# Fitting a nanobody to an anti-sigma factor

Charged arginines, flat tryptophans and greasy aliphatic groups share one β-sheet surface of the anti-sigma regulatory factor (Ser/Thr protein kinase) from Actinocorallia herbida. How can a nanobody cover the nonpolar parts without leaving polar groups unpaired? Every structure and outcome here comes from computation, not measurement.

Target sequence: MTQDDLFLTLLASPATPGLARTLISQRLTKWNMTDILDNALIVASELLANAVEAAPGAELRLHLRHVQNPRGILFRVWDPSPRAPLPRATAALTLTSIDAAPEDAWDHGGGWGLPIVQSLSTACGHTPTPPKGKWVWSHLTS

Starting nanobody: QVQLQESGGGLVQPGGSLRLSCAASGTISPDYYMGWYRQAPGKERELVASIFEDTETSYAESVEGRFTISRDNVKNTLYLQMNSLKPEDTAMYYCRDSTTNSWGQGTQVTVSS

The predicted pose of the binder on its target:
């Protein structure tokens, strides 16, 4: 009832994904959703790392919600950068791969540049928030 | 498998009003984000308004204060109330469900005397 949402404002720093993992773990355990916990932590790490890279030092907003029908979670991150999410580099990726993603593909049914998030999410996307920033979000079902 | 159908477009004089509707049908995941986009001839499609669930709204600066997005979850319908219309609002207006990345076919709004 009153605990269906977690809203946080965090600074974009290299420590932010680790703090968020702790808070997400505590909430999913409280909601009896440990069956999706590993996937939720991977998705959260990807979204937060992208936000930190897009807007270092900026204020980020984090929203985690317990959802029903179907049962699961919604996780979203706001950052002030106007750019659609870019692929997060793994240790093997190059800057050339990242630079190849066209910005216009993000609005129309192309991927949104975070393939691990797309593969683990039931649904995911991004939505601009004029005059600045965007929400990047993932829905995971239990 | 979400199908979106826009309606309510038309020809209107400057200063007039229109209300666009977007009916959603088919098997649906939760539709956290819905929005209205528009595309004028020779221009890129742009966000006009978005709504998260039924409470959190965002608007393009060019329409702030004149347009209102809302939704009716019982009817699965998204609305755009457009007031104080200007010739630069002339465009094809599209409904989008961001959860399924689905688009309607569009409804034309033309503002001219």
């Amino acid at each position: 009832m009153t605990q269906d949402d977690l809203f946080l404002t965090l600074l974009a720093s290299p420590a932010t994904p680790g703090l968020a993992r702790t808070l997400i773990s505590q909430r999913l355990t409280k909601w009896n959703m440990t069956d999706i916990l590993d996937n939720a932590l991977i998705v959260a790490s990807e979204l937060l790392a992208n936000a930190v890279e897009a807007a270092p030092g900026a204020e980020l907003r984090l929203h985690l919600r317990h959802v029903q029908n179907p049962r699961g979670i919604l996780f979203r991150v706001w950052d002030p950068s106007p750019r659609a999410p870019l692929p997060r580099a793994t240790a093997a990726l190059t800057l050339t791969s990242i630079d190849a993603a066209p910005e216009d593909a993000w609005d129309h049914g192309g991927g949104w540049g975070l393939p691990i998030v797309q593969s683990l999410s039931t649904a995911c996307g991004h939505t601009p928030t004029p005059p600045k920033g965007k929400w990047v979000w993932s829905h995971l079902t239990s | 498998q979400v199908q979106l159908q826009e309606s309510g477009g038309g020809l209107v004089q400057p200063g007039g009003s229109l209300r666009l509707s977007c009916a959603a049908s088919g098997t649906i995941s939760p539709d956290y984000y819905m929005g209205w986009y528009r595309q004028a001839p020779g221009k890129e499609r742009e966000l006009v308004a978005s709504i998260f669930e039924d409470t959190e709204t965002s608007y393009a600066e060019s329409v702030e204060g004149r347009f209102t997005i809302s939704r009716d979850n019982v009817k699965n319908t998204l609305y755009l109330q457009m007031n104080s219309l200007k010739p630069e609002d002339t465009a094809m207006y599209y409904c989008r469900d961001s959860t399924t990345n689905s688009w309607g076919q569009g409804t034309q709004v033309t503002v001219s005397s």

Numbering is sequential along each chain, not an antibody scheme. All substitutions are in the binder, and each mutant is compared with the parent, the best design so far.

## Mutant 1

Do aspartate 31 to serine and tyrosine 33 to phenylalanine, both in CDR1, help or harm predicted binding?

They help, and this becomes the parent. Residue 33 trades its hydrogen bond to the target's Arg76 for packing against it, while staying on Thr127, Trp135 and Trp137. A plain ring may suit this largely aromatic patch. Residue 31 makes no steady contact either way, but its lost charge could also matter.

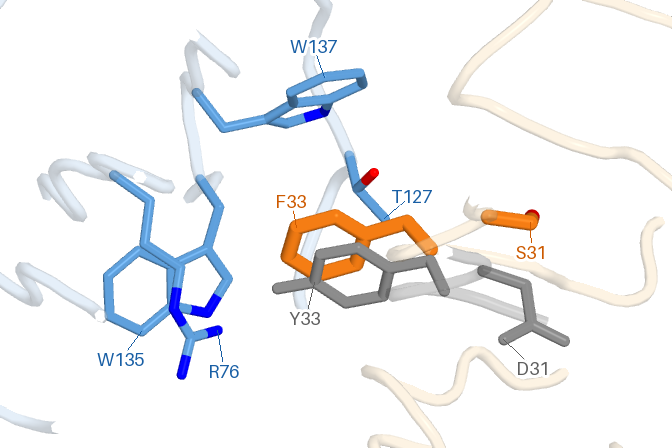
Tyrosine 33 to phenylalanine and aspartate 31 to serine are shown with target Arg76, Trp135 and Trp137 (old side chains gray, new orange, target blue). The close-ups each come from a single predicted structure, whose polar contacts are dashed; the text goes by what most predictions agree on, which may be fewer bonds.

## Mutant 2

What happens to predicted binding with phenylalanine 33 to methionine, glutamate 53 to tryptophan, glutamate 56 to glutamine and tyrosine 59 to tryptophan?

It likely falls sharply, and no reliable complex emerges. The parent's CDR2 glutamates, 53 and 56, form salt bridges with the target's Arg65 and Arg76, respectively. Removing those charges along with the Phe33 ring probably costs too much.

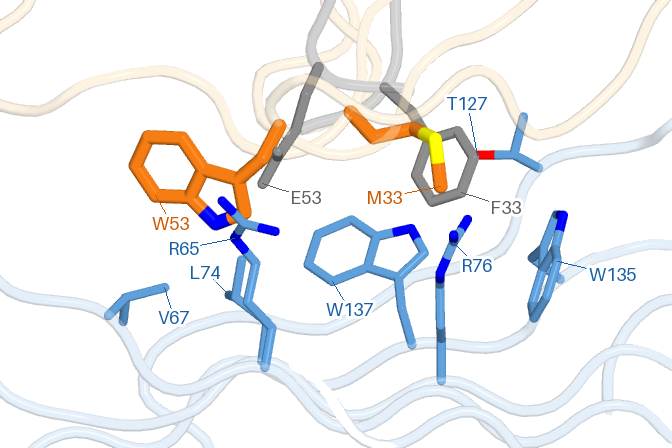
Phenylalanine 33 to methionine and glutamate 53 to tryptophan appear with target Arg65, Arg76 and Trp137.

## Mutant 3

Do phenylalanine 52 to histidine and glutamate 56 to glutamine weaken or strengthen the modelled association?

They weaken it greatly, leaving the placement uncertain. In the parent, Phe52 of CDR2 rests on the target's His63, Leu74 and Arg76. Histidine is smaller and more polar, and glutamine cannot form a salt bridge, so both may undermine the hold around that arginine.

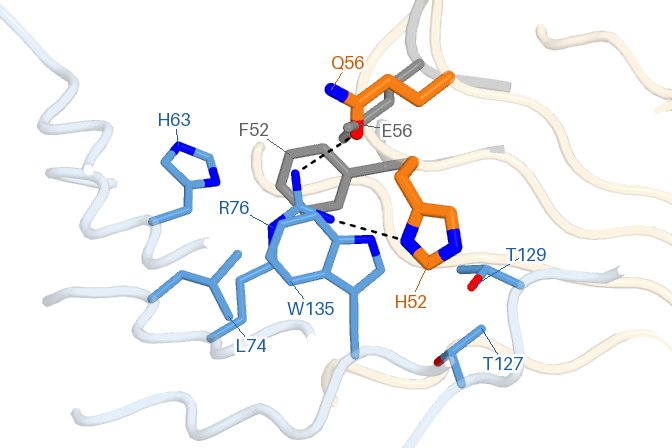
Phenylalanine 52 to histidine and glutamate 56 to glutamine appear with target His63, Leu74 and Arg76.

## Mutant 4

True or false: serine 50 to tyrosine and tyrosine 59 to phenylalanine make a weaker predicted binder?

True, much weaker, with no dependable binding mode. In the parent's CDR2, Ser50 grazes the target's Thr127 and Pro128, and Tyr59 grazes Pro130. Such light contacts explain little, though a ring at 50 may not fit.

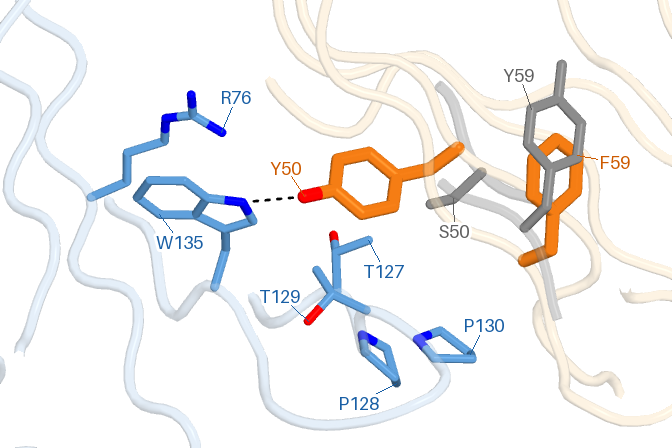
Serine 50 to tyrosine and tyrosine 59 to phenylalanine appear with target Thr127, Pro128 and Pro130.

## Mutant 5

Is predicted binding helped or harmed by phenylalanine 52 to isoleucine and glutamate 53 to arginine?

It is badly harmed, and the binder finds no convincing position. Arginine puts a positive charge where an acid paired with the target's Arg65, while branched isoleucine probably cannot copy a ring's flat packing.

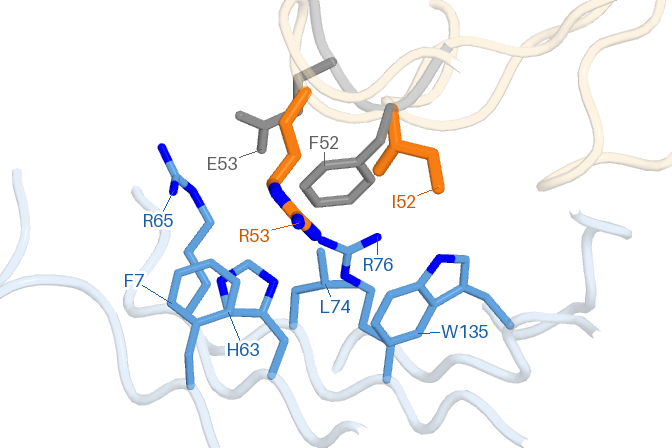
Phenylalanine 52 to isoleucine and glutamate 53 to arginine are overlaid on the parent's pose near target His63, Arg65 and Arg76.

## Mutant 6

How does predicted binding respond to proline 30 to aspartate and tyrosine 32 to histidine?

It likely drops steeply, without a trustworthy complex. In the parent's CDR1, Pro30 brushes the target's Asn69 and Pro70, while Tyr32 lies against Leu74 and hydrogen-bonds to His139. Losing proline's rigidity could unsettle the loop, but either substitution may be responsible.

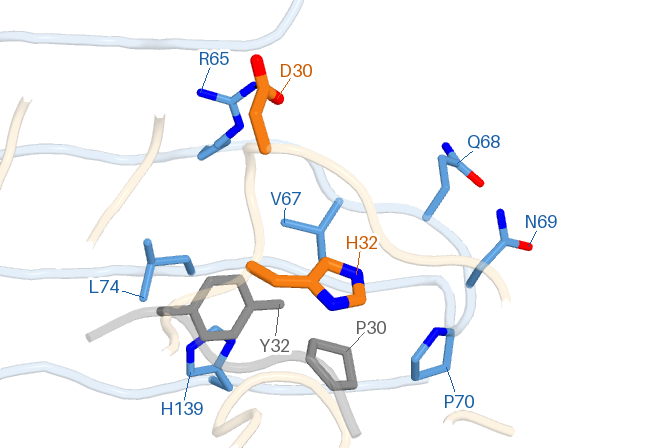
Proline 30 to aspartate and tyrosine 32 to histidine appear with target Pro70, Leu74 and His139.

## Mutant 7

Do tyrosine 32 to serine and glutamate 53 to aspartate weaken or strengthen the computed association?

They strengthen it greatly, and both are kept. Ser32 gives up the tyrosine's contacts, but neighbouring Ser31 now hydrogen-bonds to the target's Arg65 and, through a backbone bond, to His139. Asp53 retains the Arg65 salt bridge, and the binder's Phe52 gains packing on that arginine. Smaller side chains may let the loops settle closer, outweighing lost packing by binder Leu47 and Thr99.

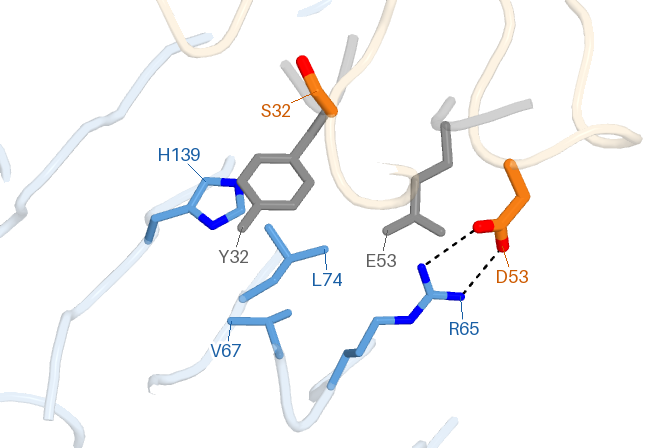
Tyrosine 32 to serine and glutamate 53 to aspartate appear with target Arg65, Leu74 and His139.

## Mutant 8

True or false: threonine 55 to aspartate, tyrosine 59 to glutamate, serine 98 to aspartate and asparagine 101 to lysine weaken predicted binding?

False, it strengthens, and all four pass into the parent. In CDR3, residue 98 exchanges packing on the target's Trp137 for a hydrogen bond to Thr127. Lys101 reaches the target's Cys124 backbone, where asparagine had no steady partner. These bonds plausibly help, as may new packing of binder Ser58 on target Pro130. Residues 55 and 59 still make little or no contact.

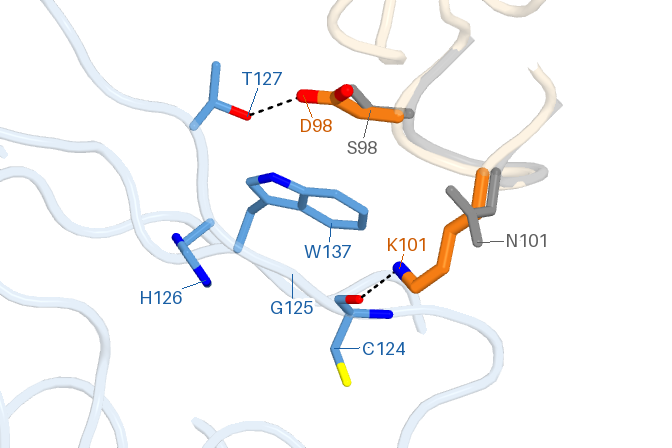
Serine 98 to aspartate and asparagine 101 to lysine appear with target Cys124, Thr127 and Trp137.

## Mutant 9

Do serine 31 to glutamate and glutamate 56 to proline help or harm modelled binding?

They harm it severely. Glu31 gains a salt bridge with the target's Arg65, but Pro56 loses the bonds to Arg76 and Trp135. Although binder Asp55 takes over the Arg76 pairing, Phe52 loses its packing on target His63 and Arg65. New salt bridges apparently cannot make up for the disrupted contacts.

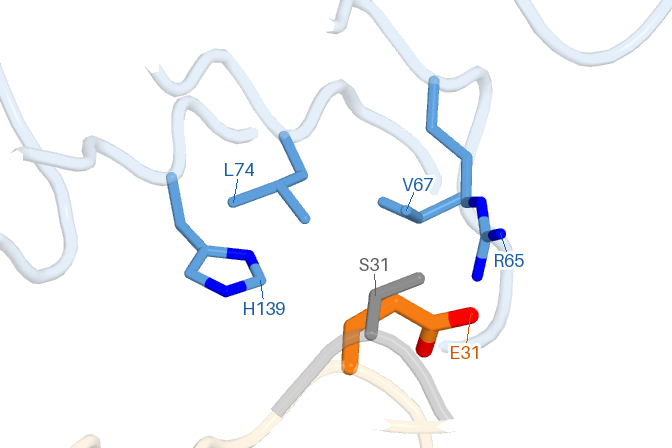
Serine 31 to glutamate appears with target Arg65, Val67, Leu74 and His139.

## Mutant 10

What becomes of predicted binding with phenylalanine 33 to leucine and phenylalanine 52 to glutamate?

It likely plunges, and the docking is unreliable. Both parent rings press on the target's Arg76. Leucine offers less flat surface, and glutamate brings charge toward the target's nonpolar Leu74, so the central packing probably suffers.

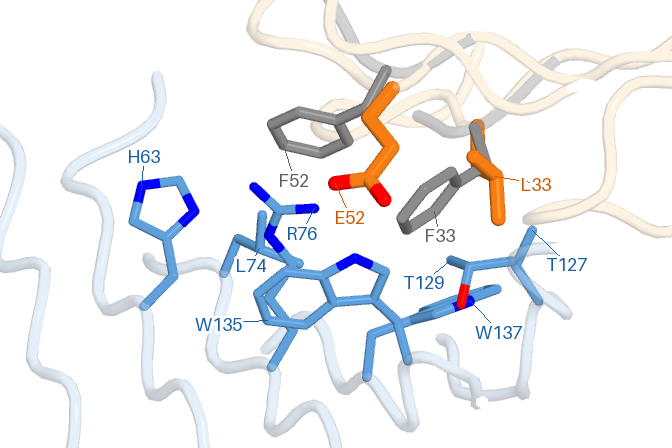
Phenylalanine 33 to leucine and phenylalanine 52 to glutamate are overlaid on the parent's pose near target Leu74, Arg76 and Trp137.

## Mutant 11

Do glutamate 56 to proline and threonine 99 to asparagine weaken or strengthen the predicted association?

They weaken it. Asn99 in CDR3 hydrogen-bonds to the target's His139, which threonine only skimmed. Yet Pro56 again forfeits the bonds to target Arg76 and Trp135, with binder Asp55 stepping in at the arginine. The loss is milder than in mutant 9, but the shared proline is the likely liability.

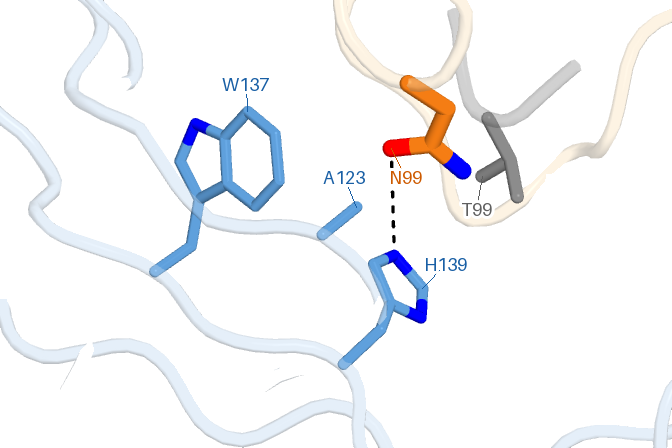
Threonine 99 to asparagine appears with target Ala123, Trp137 and His139.

## Mutant 12

True or false: serine 31 to leucine, aspartate 53 to serine, aspartate 98 to asparagine and threonine 99 to lysine make a weaker predicted binder?

True, by a wide margin, and no credible complex forms. Leu31 cannot supply serine's side-chain hydrogen bond to the target's Arg65, nor Ser53 the salt bridge. That seems the likeliest cause, although the CDR3 substitutions may contribute.

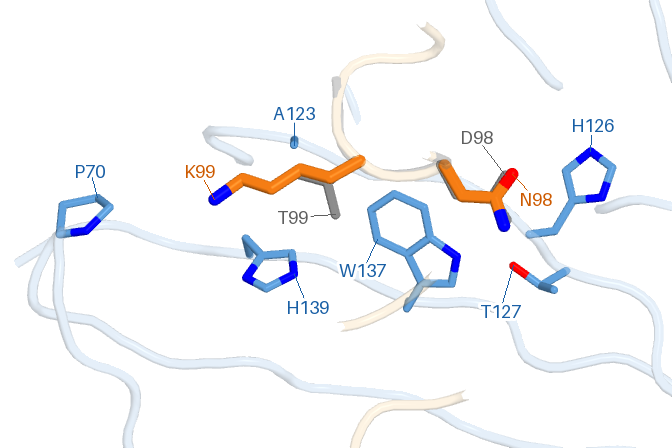
Aspartate 98 to asparagine and threonine 99 to lysine are overlaid on the parent's pose near target Thr127, Trp137 and His139.

## Mutant 13

Do phenylalanine 52 to glutamate, glutamate 56 to glutamine, serine 58 to tyrosine and threonine 99 to asparagine help or harm computed binding?

They harm it greatly, leaving the arrangement unresolved. The target's Arg76 loses the ring at 52 and the acid at 56. Tyrosine may also crowd the spot where Ser58 nestles against the target's Thr129 and Pro130.

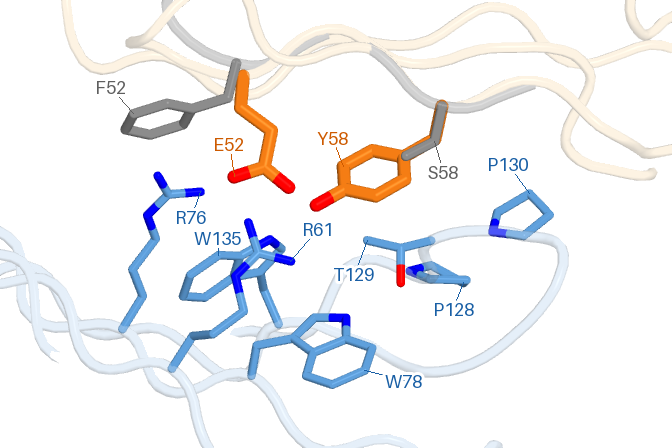
Phenylalanine 52 to glutamate and serine 58 to tyrosine are overlaid on the parent's pose near target Arg76, Thr129 and Pro130.

## Mutant 14

What happens to modelled binding with aspartate 53 to arginine and serine 58 to glutamine?

It likely falls far, and the binder shifts. Arg53 finds no steady partner, perhaps repelled by the target's Arg65. Gln58 leaves the target's Thr129 and Pro130 and merely grazes Arg76. The binder's Ser31 also loses its hydrogen bonds.

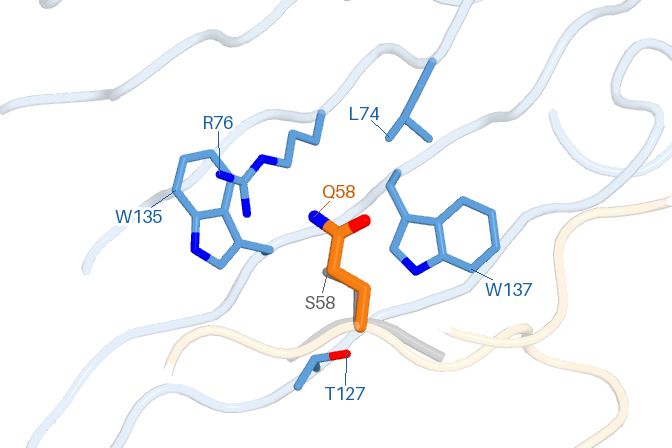
Serine 58 to glutamine appears with target Arg76, Thr127 and Trp135, with the parent overlaid on the new pose.

## Mutant 15

Do glutamate 59 to aspartate and threonine 99 to proline weaken or strengthen the expected association?

They weaken it greatly. Residue 59 still just skims the target's Pro130, and Pro99 gains packing on Trp137. However, the binder moves, breaking the hydrogen bonds of its Ser31 and Glu56. Proline's constrained backbone may reshape CDR3 and drive that movement.

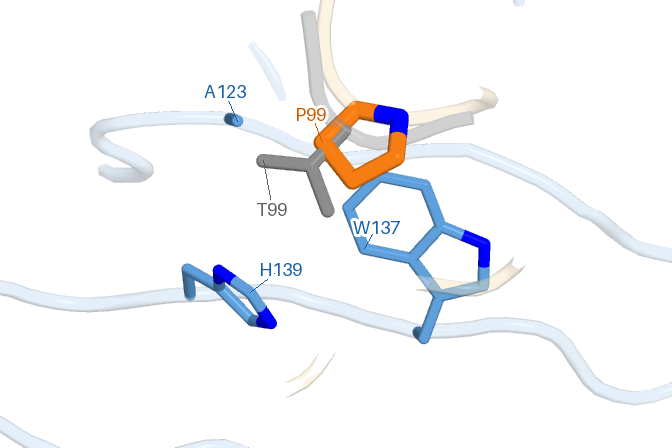
Threonine 99 to proline appears with target Ala123, Trp137 and His139.

## Mutant 16

True or false: phenylalanine 33 to histidine, phenylalanine 52 to alanine, serine 58 to proline and lysine 101 to histidine weaken predicted binding?

True, drastically, with no well-defined complex. Replacing both phenylalanines probably strips much of the cover from the target's Leu74, Arg76 and tryptophans. Histidine may also be too short to reach the target's Cys124 backbone.

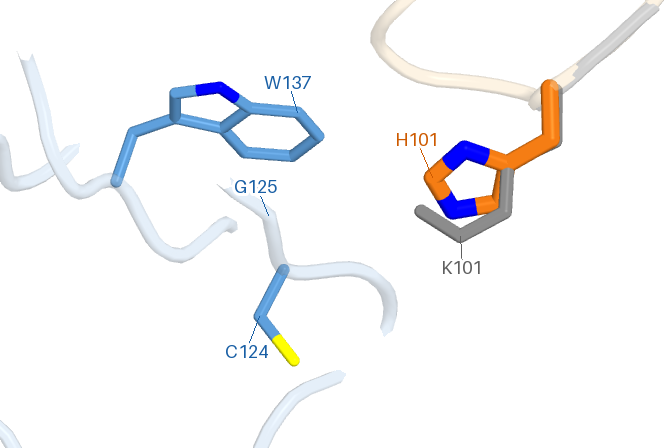
Lysine 101 to histidine is overlaid on the parent's pose near target Cys124, Gly125 and Trp137.

## Mutant 17

Do serine 50 to asparagine, phenylalanine 52 to leucine, serine 58 to phenylalanine and glutamate 59 to isoleucine help or harm predicted binding?

They harm it heavily, and the binder's position becomes doubtful. Leucine keeps 52 nonpolar but lacks a ring to lay against the target's arginines. Larger residues at 50 and 58 may also crowd the target's stretch from Thr127 to Pro130.

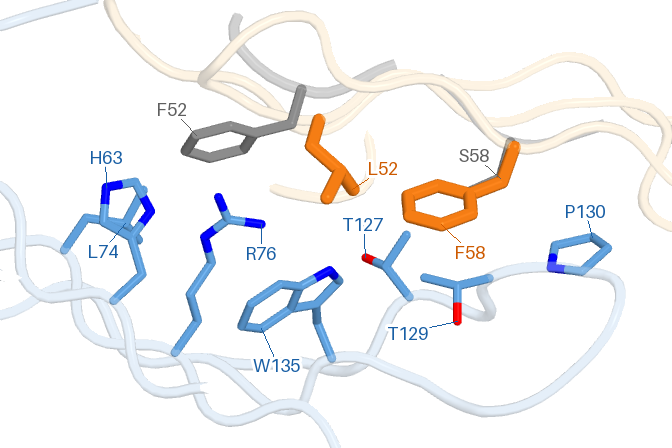
Phenylalanine 52 to leucine and serine 58 to phenylalanine are overlaid on the parent's pose near target Leu74, Arg76 and Pro130.

## What the target wants

The best design is mutant 8, which also carries the substitutions of mutants 1 and 7. Its interface is confidently modelled, and its predicted binding far exceeds that of the starting nanobody.

Its sequence is: QVQLQESGGGLVQPGGSLRLSCAASGTISPSSFMGWYRQAPGKERELVASIFDDDETSEAESVEGRFTISRDNVKNTLYLQMNSLKPEDTAMYYCRDDTTKSWGQGTQVTVSS

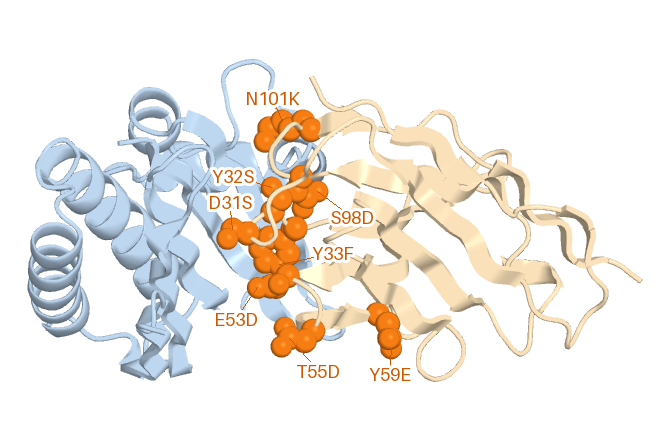
The whole complex shows the target in pale blue and the binder in pale orange, with substituted side chains as orange spheres.

Because substitutions always come in groups, preferences at single positions are inferences. The predictions favor aromatic rings bordered by acids. The binder's Phe33 covers the target's Arg76, Thr127, Trp135 and Trp137, while Phe52 covers His63, Arg65, Leu74 and Arg76. Binder Asp53 pairs with target Arg65, and Glu56 with Arg76 and Trp135.

Around this core, they favor small serines at binder positions 31, 32, 50 and 58. In CDR3, Asp98 and Lys101 supply hydrogen bonds to the target's Thr127 and Cys124 backbone, while framework Leu47 and Glu61 rest on the target's prolines.

The predictions argue against replacing either phenylalanine, removing the negative charge at 53 or 56, adding bulk at 31, 50 or 58, or placing proline at 56 or 99. A new contact is a poor bargain when established ones are lost with it.